# A helical minibinder against a Rhodospirillales amidase

How does a small helical protein settle against a surface where charged and greasy groups lie side by side? The site on this target, a phage-related N-acetylmuramoyl-L-alanine amidase from Rhodospirillales, posed that problem. Its helices presented arginines, a tryptophan and a histidine, while its loops offered small side chains, exposed backbone, a lysine and some hydrophobic surface. A binder must cover the nonpolar parts of such a site while giving each polar group it buries a substitute for water.

Target sequence: MTDPFPILSMPGQNVPFAVPKRPVHVVFIHCSASDQAAHDDAAVIDQWHRRRGWRGIGYHVFIRGDGTIQRGRPLEDVPAAQAGHNSGSIALCLHGFHQFSPVQFDSLRRLADAMDAAYAAQGKRLRWRGHREVAAKLCPNFDYRVVLGLDAGGFRRPAVPALS

Starting binder, 76 residues: QPLTAEEKEAFRLIDEIDNILEKGVKRGGLTRRDIRRVRRILRRLMREFPNNKEIMVPVREAAGDHEKLLREQRAQ

Co-folded model of the target and the binder:
């Protein structure tokens, strides 16, 4: 039986990413809105969504509290994550609400590096946004703009060499 | 397992809060009636389902969303 939510990367490991065939121009950052360890799994999120009558997990990637990166919804499918803004997007979710770990932020940055590099190889840039930019929500309830180094347009800034 | 009637009503009430907040953003703020309704729903759900994690996670999120909107509204 194939694991529907396989681990894509452990903390500190390379993050595999292949550009989906559908057009994507924006990535939305979400949180699970739970600090409970029992909810820290893409399979649990999938179960919650299905019990509410939805088509399972709406996010493409789930980052656990320990920084493990799980695959969620297939990248070729449009996410079900931010109403009115799903088309053309990839959705990422970090477990947490009031508590997020440094290793989760490291994993988010590693994932973002891999995604930006893959799209750059095709001459494209991704905009990075939080769910709260398009909804009346706290989600993702952490400072993703600082964590990802975003400019005013939501694009990741190049690293600035401290000595050059 | 299917949702109980009580769980269905709880999720309907949570959806009502989300709708009130979205309309408030589009309108430029929550009315006093909106604030009272949201608070009444939250108190009811917290009283009736304090140990139901499937209900209380979205309830706590909705409470936080409500407080965020109120802070933003007051700062304008």
């Amino acid at each position: 039986m194939t694991d529907p939510f396989p681990i894509l990367s452990m903390p500190g490991q390379n993050v595999p990413f292949a550009v989906p065939k559908r057009p994507v121009h924006v990535v939305f950052i979400h949180c699970s809105a739970s600090d409970q360890a029992a909810h820290d799994d893409a399979a649990v999120i999938d179960q919650w969504h299905r019990r509410r009558g939805w088509r399972g997990i709406g996010y493409h990637v789930f980052i656990r509290g320990d920084g493990t990166i799980q695959r969620g919804r297939p990248l070729e499918d449009v996410p079900a994550a931010q109403a009115g803004h799903n088309s053309g997007s990839i959705a990422l979710c970090l477990h947490g609400f009031h508590q997020f770990s440094p290793v989760q932020f490291d994993s988010l940055r590693r994932l973002a590096d891999a995604m930006d590099a893959a799209y750059a190889a095709q001459g494209k840039r991704l905009r990075w946004r939080g769910h709260r930019e398009v909804a009346a929500k706290l989600c993702p309830n952490f400072d993703y703009r600082v964590v990802l180094g975003l400019d005013a347009g939501g694009f990741r800034r190049p690293a600035v060499p401290a000595l050059s | 397992q299917p949702l109980t009637a009580e769980e269905k009503e709880a999720f309907r009430l949570i959806d009502e809060i989300d709708n009130i907040l979205e309309k408030g953003v589009k309108r430029g703020g929550l009315t006093r009636r909106d604030i009272r309704r949201v608070r009444r729903i939250l108190r009811r759900l917290m009283r009736e389902f304090p140990n139901n994690k499937e209900i209380m996670v979205p309830v706590r999120e909705a409470a936080g969303d409500h407080e965020k909107l109120l802070r933003e509204q007051r700062a304008q």

Every structure and outcome here reflects how a predictive model saw the interface, and none was measured at the bench.

In the starting complex, the binder's N-terminal loop and helix 1 ran from target R51 and R52 to target A135 and A136. Helix 3 reached from the area around target W48 to target K137 and L138. Each candidate was made from, and compared with, the best design up to that point, which I call the reference.

## The tryptophan patch and the ends of helix 1

The first candidate carried V57A, in helix 3, where the valine rested against target S34 and W48. It ranked far lower, and the starting design remained the reference. The mutant could not be placed on the target with confidence. Alanine lacks valine's two branching methyl groups, which probably supplied important packing against the tryptophan ring.

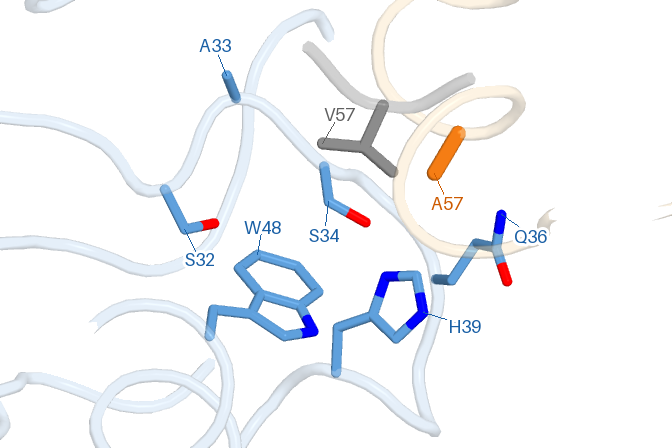
Binder mutation V57A, with the old side chain in gray, the new one in orange and target residues, including S34 and W48, in blue. Only one of the repeated predictions is pictured each time, with dashes for its possible hydrogen bonds; the text counts only contacts that most of the models share.

The next candidate combined Q1V and E22N. Binder Q1 made a backbone hydrogen bond to target R51, while E22, in helix 1, lay against target A135 and hydrogen-bonded to the backbone of A136. The pair gave a predicted gain and became the reference. Both hydrogen bonds survived, although the A135 contact went. A short, neutral amide may suit that stretch of backbone better than a carboxylate, but neither mutation was tried alone, so the credit cannot be divided.

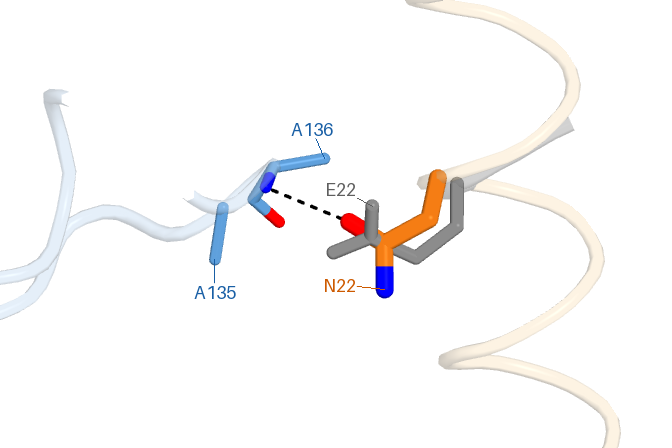
Binder mutation E22N beside target A135 and A136.

A5P changed an alanine near the beginning of helix 1 that had no lasting contact with the target. The ranking hardly moved, and the mutation was not kept. Proline found no partner either. Helices often accept it in their first turn, where its missing amide hydrogen is not needed, which may explain the tolerance.

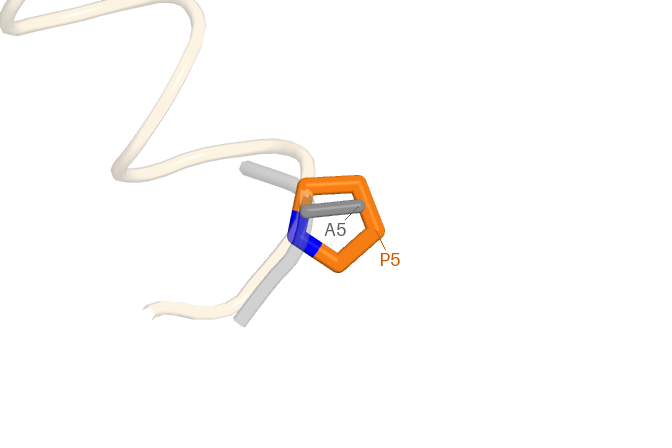
Binder mutation A5P, with no target residue near enough to be drawn.

Farther along helix 1, V25F enlarged a side chain that sat against target A136. This candidate ranked about level with the reference, so valine stayed. The phenylalanine spread across target V134, A135 and A136, but covering more of this loop apparently added little.

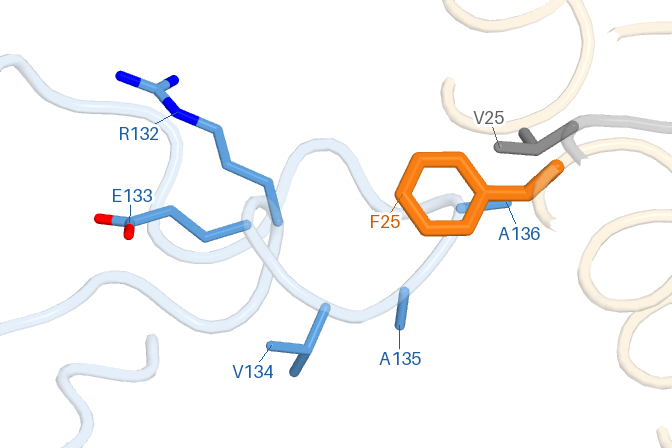
Binder mutation V25F alongside target residues R132 through A136.

E7D and V25T came together, altering the helix 1 glutamate that formed a salt bridge with target R51 and the valine beside target A136. The result was a large predicted loss, and both were dropped. No reliable binding geometry emerged. Aspartate may be too short to reach the arginine, or threonine's hydroxyl may be unwelcome against an alanine, and this candidate could not separate the two effects.

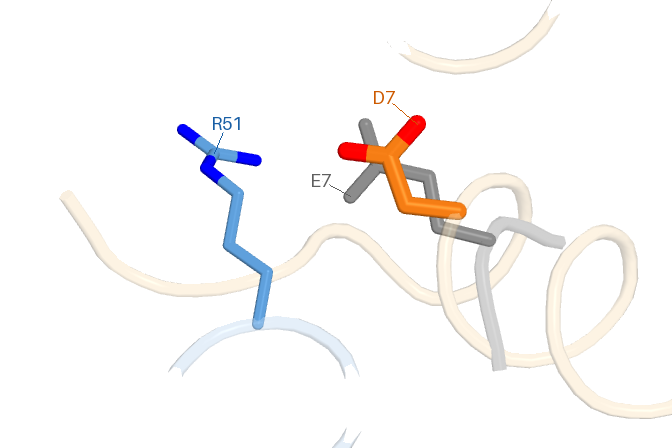
Binder mutation E7D near target R51.

## Along helix 1 and around the arginines

L21F replaced a helix 1 leucine that only grazed target A136. It ranked much worse and was discarded. The model gave no dependable placement for the binder, and so faint an original contact does not explain that. My inference is that leucine supports the binder's own helical packing, in a space that a rigid aromatic ring fits poorly.

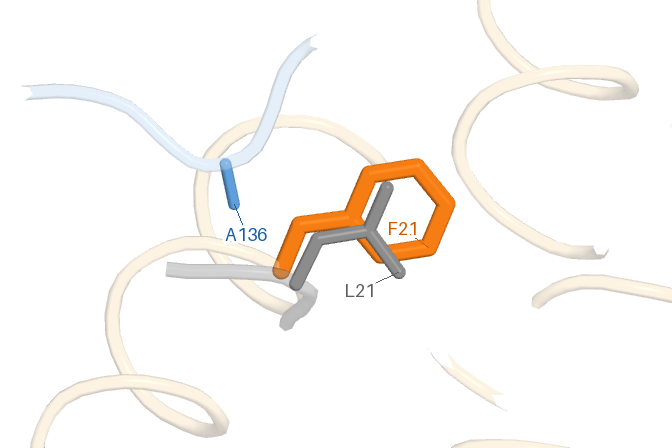
Binder mutation L21F next to target A136.

In helix 3, E54K reversed the charge of a residue that lay against target W48 and R51 and formed a salt bridge with the latter. The mutation was predicted to be very harmful, and the reference stood. With no trustworthy complex to inspect, the likeliest explanation is that attraction to the arginine had turned into repulsion.

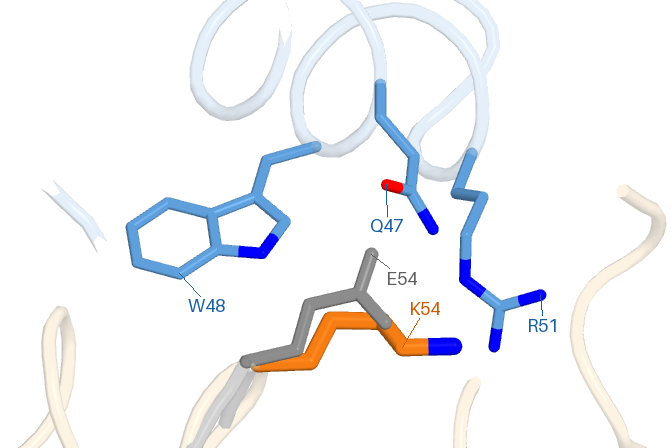
Binder mutation E54K, laid onto the earlier design's pose, with target Q47, W48 and R51.

I14V trimmed a methyl group from a helix 1 residue that brushed target R52. This candidate ranked higher and became the reference, adding V14 to V1 and N22. The valine made no persistent contact with the target, so the contacts do not account for the gain. A smaller side chain might let its neighbors settle more comfortably, but that is conjecture.

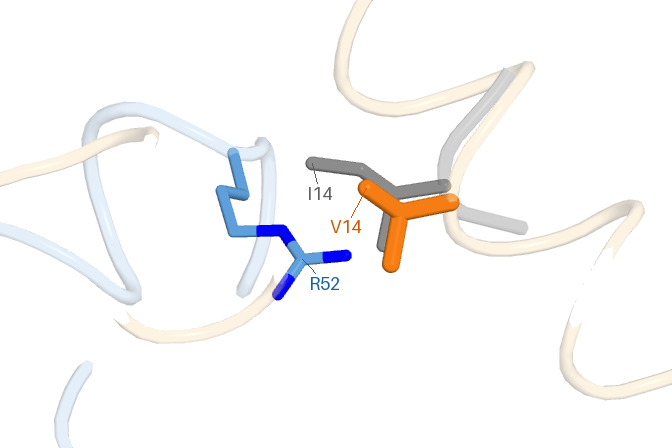
Binder mutation I14V near target R52.

L21P returned to the leucine at the fringe of target A136. It brought a large predicted loss and was not retained. Proline still skimmed A136, and a salt bridge even appeared between binder D18 and target K137. Proline this far into a helix disrupts backbone hydrogen bonding, so both substitutions at position 21 are consistent with a structural role for leucine.

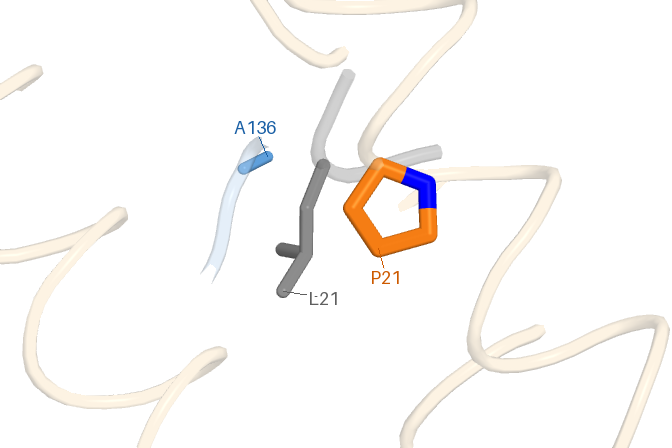
Binder mutation L21P next to target A136.

## Backbone hydrogen bonds at the edges

D65N removed the charge from a helix 3 residue that leaned on target K137, formed a salt bridge with it and hydrogen-bonded to the backbone of target L138. It was predicted to be harmless but offered no advantage, so D65 stayed. Asparagine preserved the packing and the hydrogen bond. Target K137 lost its salt bridges to binder positions 61 and 65 and paired with binder D18 instead, which may have compensated.

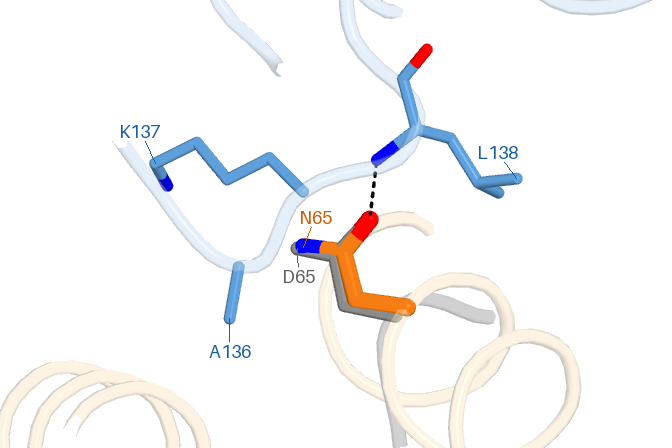
Binder mutation D65N with target A136, K137 and L138.

At the N-terminus, V1M lengthened the residue that made a backbone hydrogen bond to target R51. The candidate ranked about the same and was not adopted. Methionine made that bond just as glutamine and valine had, suggesting that the contact depends little on the side chain.

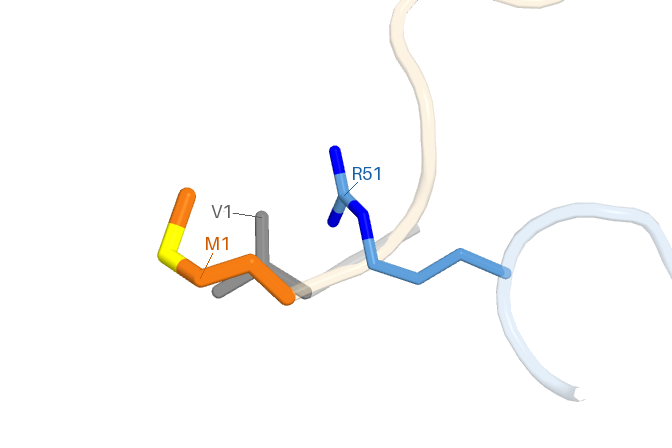
Binder mutation V1M beside target R51.

## The target's helical face and its surroundings

K53D reversed a charge in helix 3, where the reference lysine made only glancing contact with target Q36 and H39. The mutation was predicted to be helpful and was carried into the reference. Aspartate sat against H39 and formed a hydrogen bond with it. A short carboxylate can accept a hydrogen bond from the histidine ring, and negative charge probably also suits a surface bearing arginines.

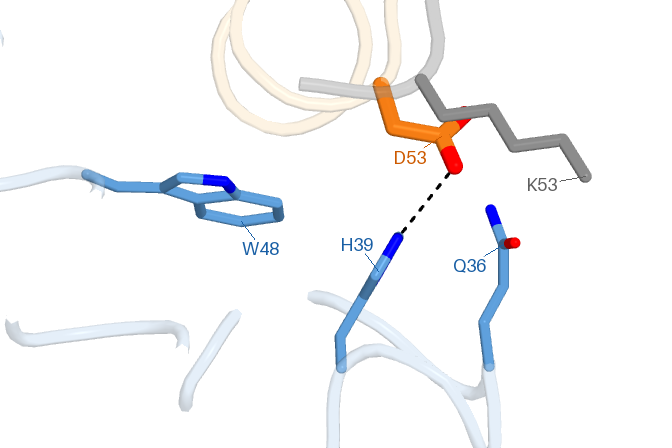
Binder mutation K53D among target Q36, H39 and W48.

A5P was then tried on this new reference, where the alanine still had no stable partner on the target. Once more there was no appreciable change in rank, and alanine was retained. The proline stayed out of the interface, as expected of a tolerant position near the start of a helix.

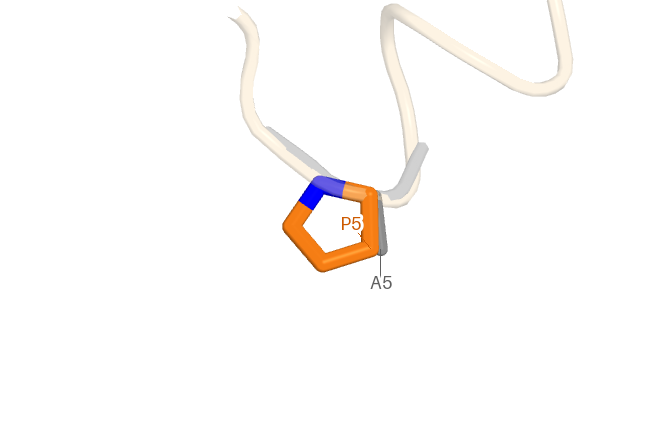
Binder mutation A5P, with no target residue within drawing distance.

E54K also came up again, now next to binder D53, replacing the glutamate that touched target W48 and paired with target R51. The candidate ranked far lower and was set aside. This time the complex could be interpreted: lysine lay against R51, bringing like charges together, and the W48 contact was gone. That supported repulsion as the explanation, and the neighboring aspartate evidently could not make up for it.

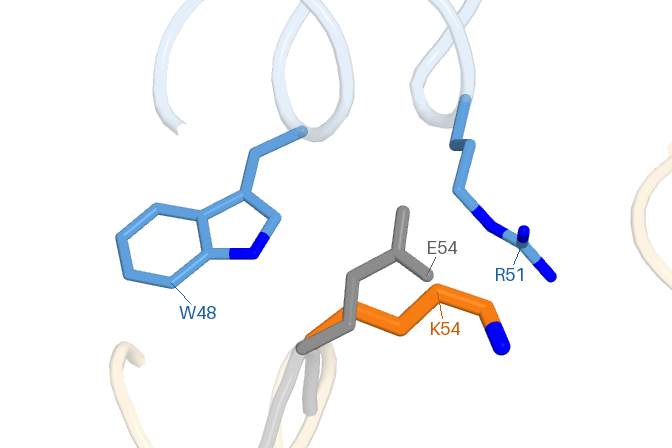
Binder mutation E54K with target W48 and R51.

D53R put a long, positive side chain in place of the aspartate hydrogen-bonded to target H39. A large predicted loss followed, leaving the reference unchanged. Arginine lay against target Q36 and no longer engaged the histidine. As with the original lysine, its length and charge seemed poorly matched to H39.

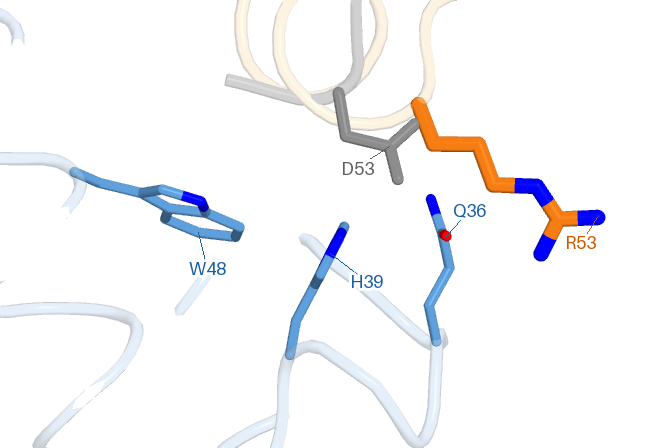
Binder mutation D53R among target Q36, H39 and W48.

In helix 1, D15G removed the side chain that formed a salt bridge with target R52. It ranked roughly even with the reference and was not taken forward. Glycine had no consistent contact with the target, so the bridge appeared dispensable. An exposed ion pair often barely repays the water it displaces, which may have been the case here.

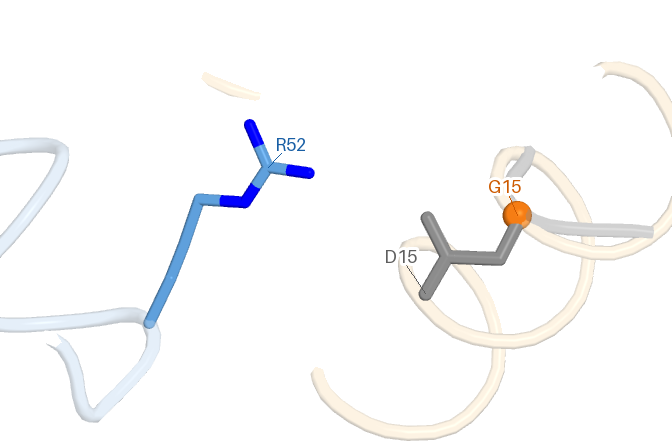
Binder mutation D15G near target R52.

D53L exchanged the aspartate that touched and hydrogen-bonded to target H39 for a similarly branched, nonpolar residue. It ranked worse, though by less than arginine had, and aspartate stayed. Leucine kept the contact with H39 but could not supply the hydrogen bond. Across the residues tried here, the predictions seemed to reward a polar, negative partner for the histidine over contact alone.

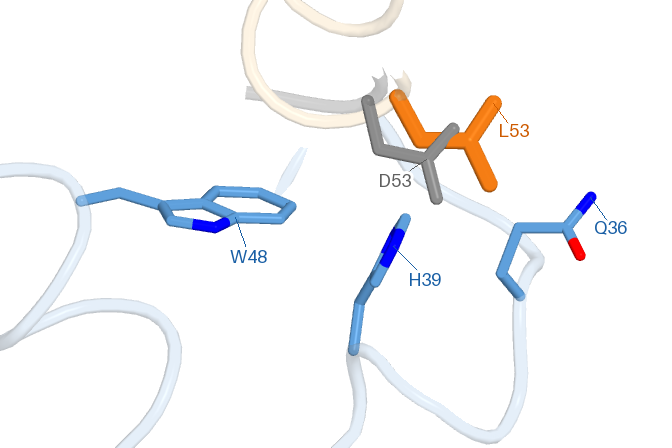
Binder mutation D53L among target Q36, H39 and W48.

## The interface as a whole

The best design carried Q1V, I14V, E22N and K53D. It ranked far higher than the starting binder, and its interface was predicted with confidence.

Final sequence: VPLTAEEKEAFRLVDEIDNILNKGVKRGGLTRRDIRRVRRILRRLMREFPNNDEIMVPVREAAGDHEKLLREQRAQ

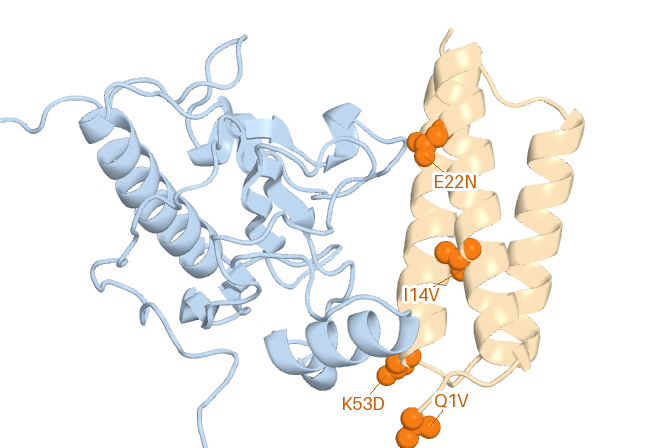
The whole final complex, with the target in pale blue, the binder in pale orange and the side chains that differ from the start as orange spheres.

The predictions favored a binder anchored through helix 3, with aspartate at position 53 to hydrogen-bond to target H39, glutamate at 54 to pair with target R51 and lie against W48, and valine at 57 to cover target A33, S34 and W48. Farther along, binder E61, D65 and K68 met target F97, K137 and L138, although a neutral amide served about as well at position 65.

On helix 1, the favored design placed N22 at the backbone of target A136, a nonpolar residue at 25 against that alanine, and E7 opposite target R51. The evidence for those preferences came from paired mutations. Binder L3 and F11 lay against the target's arginines but were never varied. Leucine at 21 and valine at 14 were preferred despite little or no target contact, whereas the salt bridge from binder D15 mattered little.

The predictions argued against positive charge at binder positions 53 and 54, a purely nonpolar partner for target H39, shrinking binder V57 to alanine, and putting phenylalanine or proline at 21. Above all, they favored well-placed acidic side chains opposite target H39 and R51, with hydrophobic packing against W48.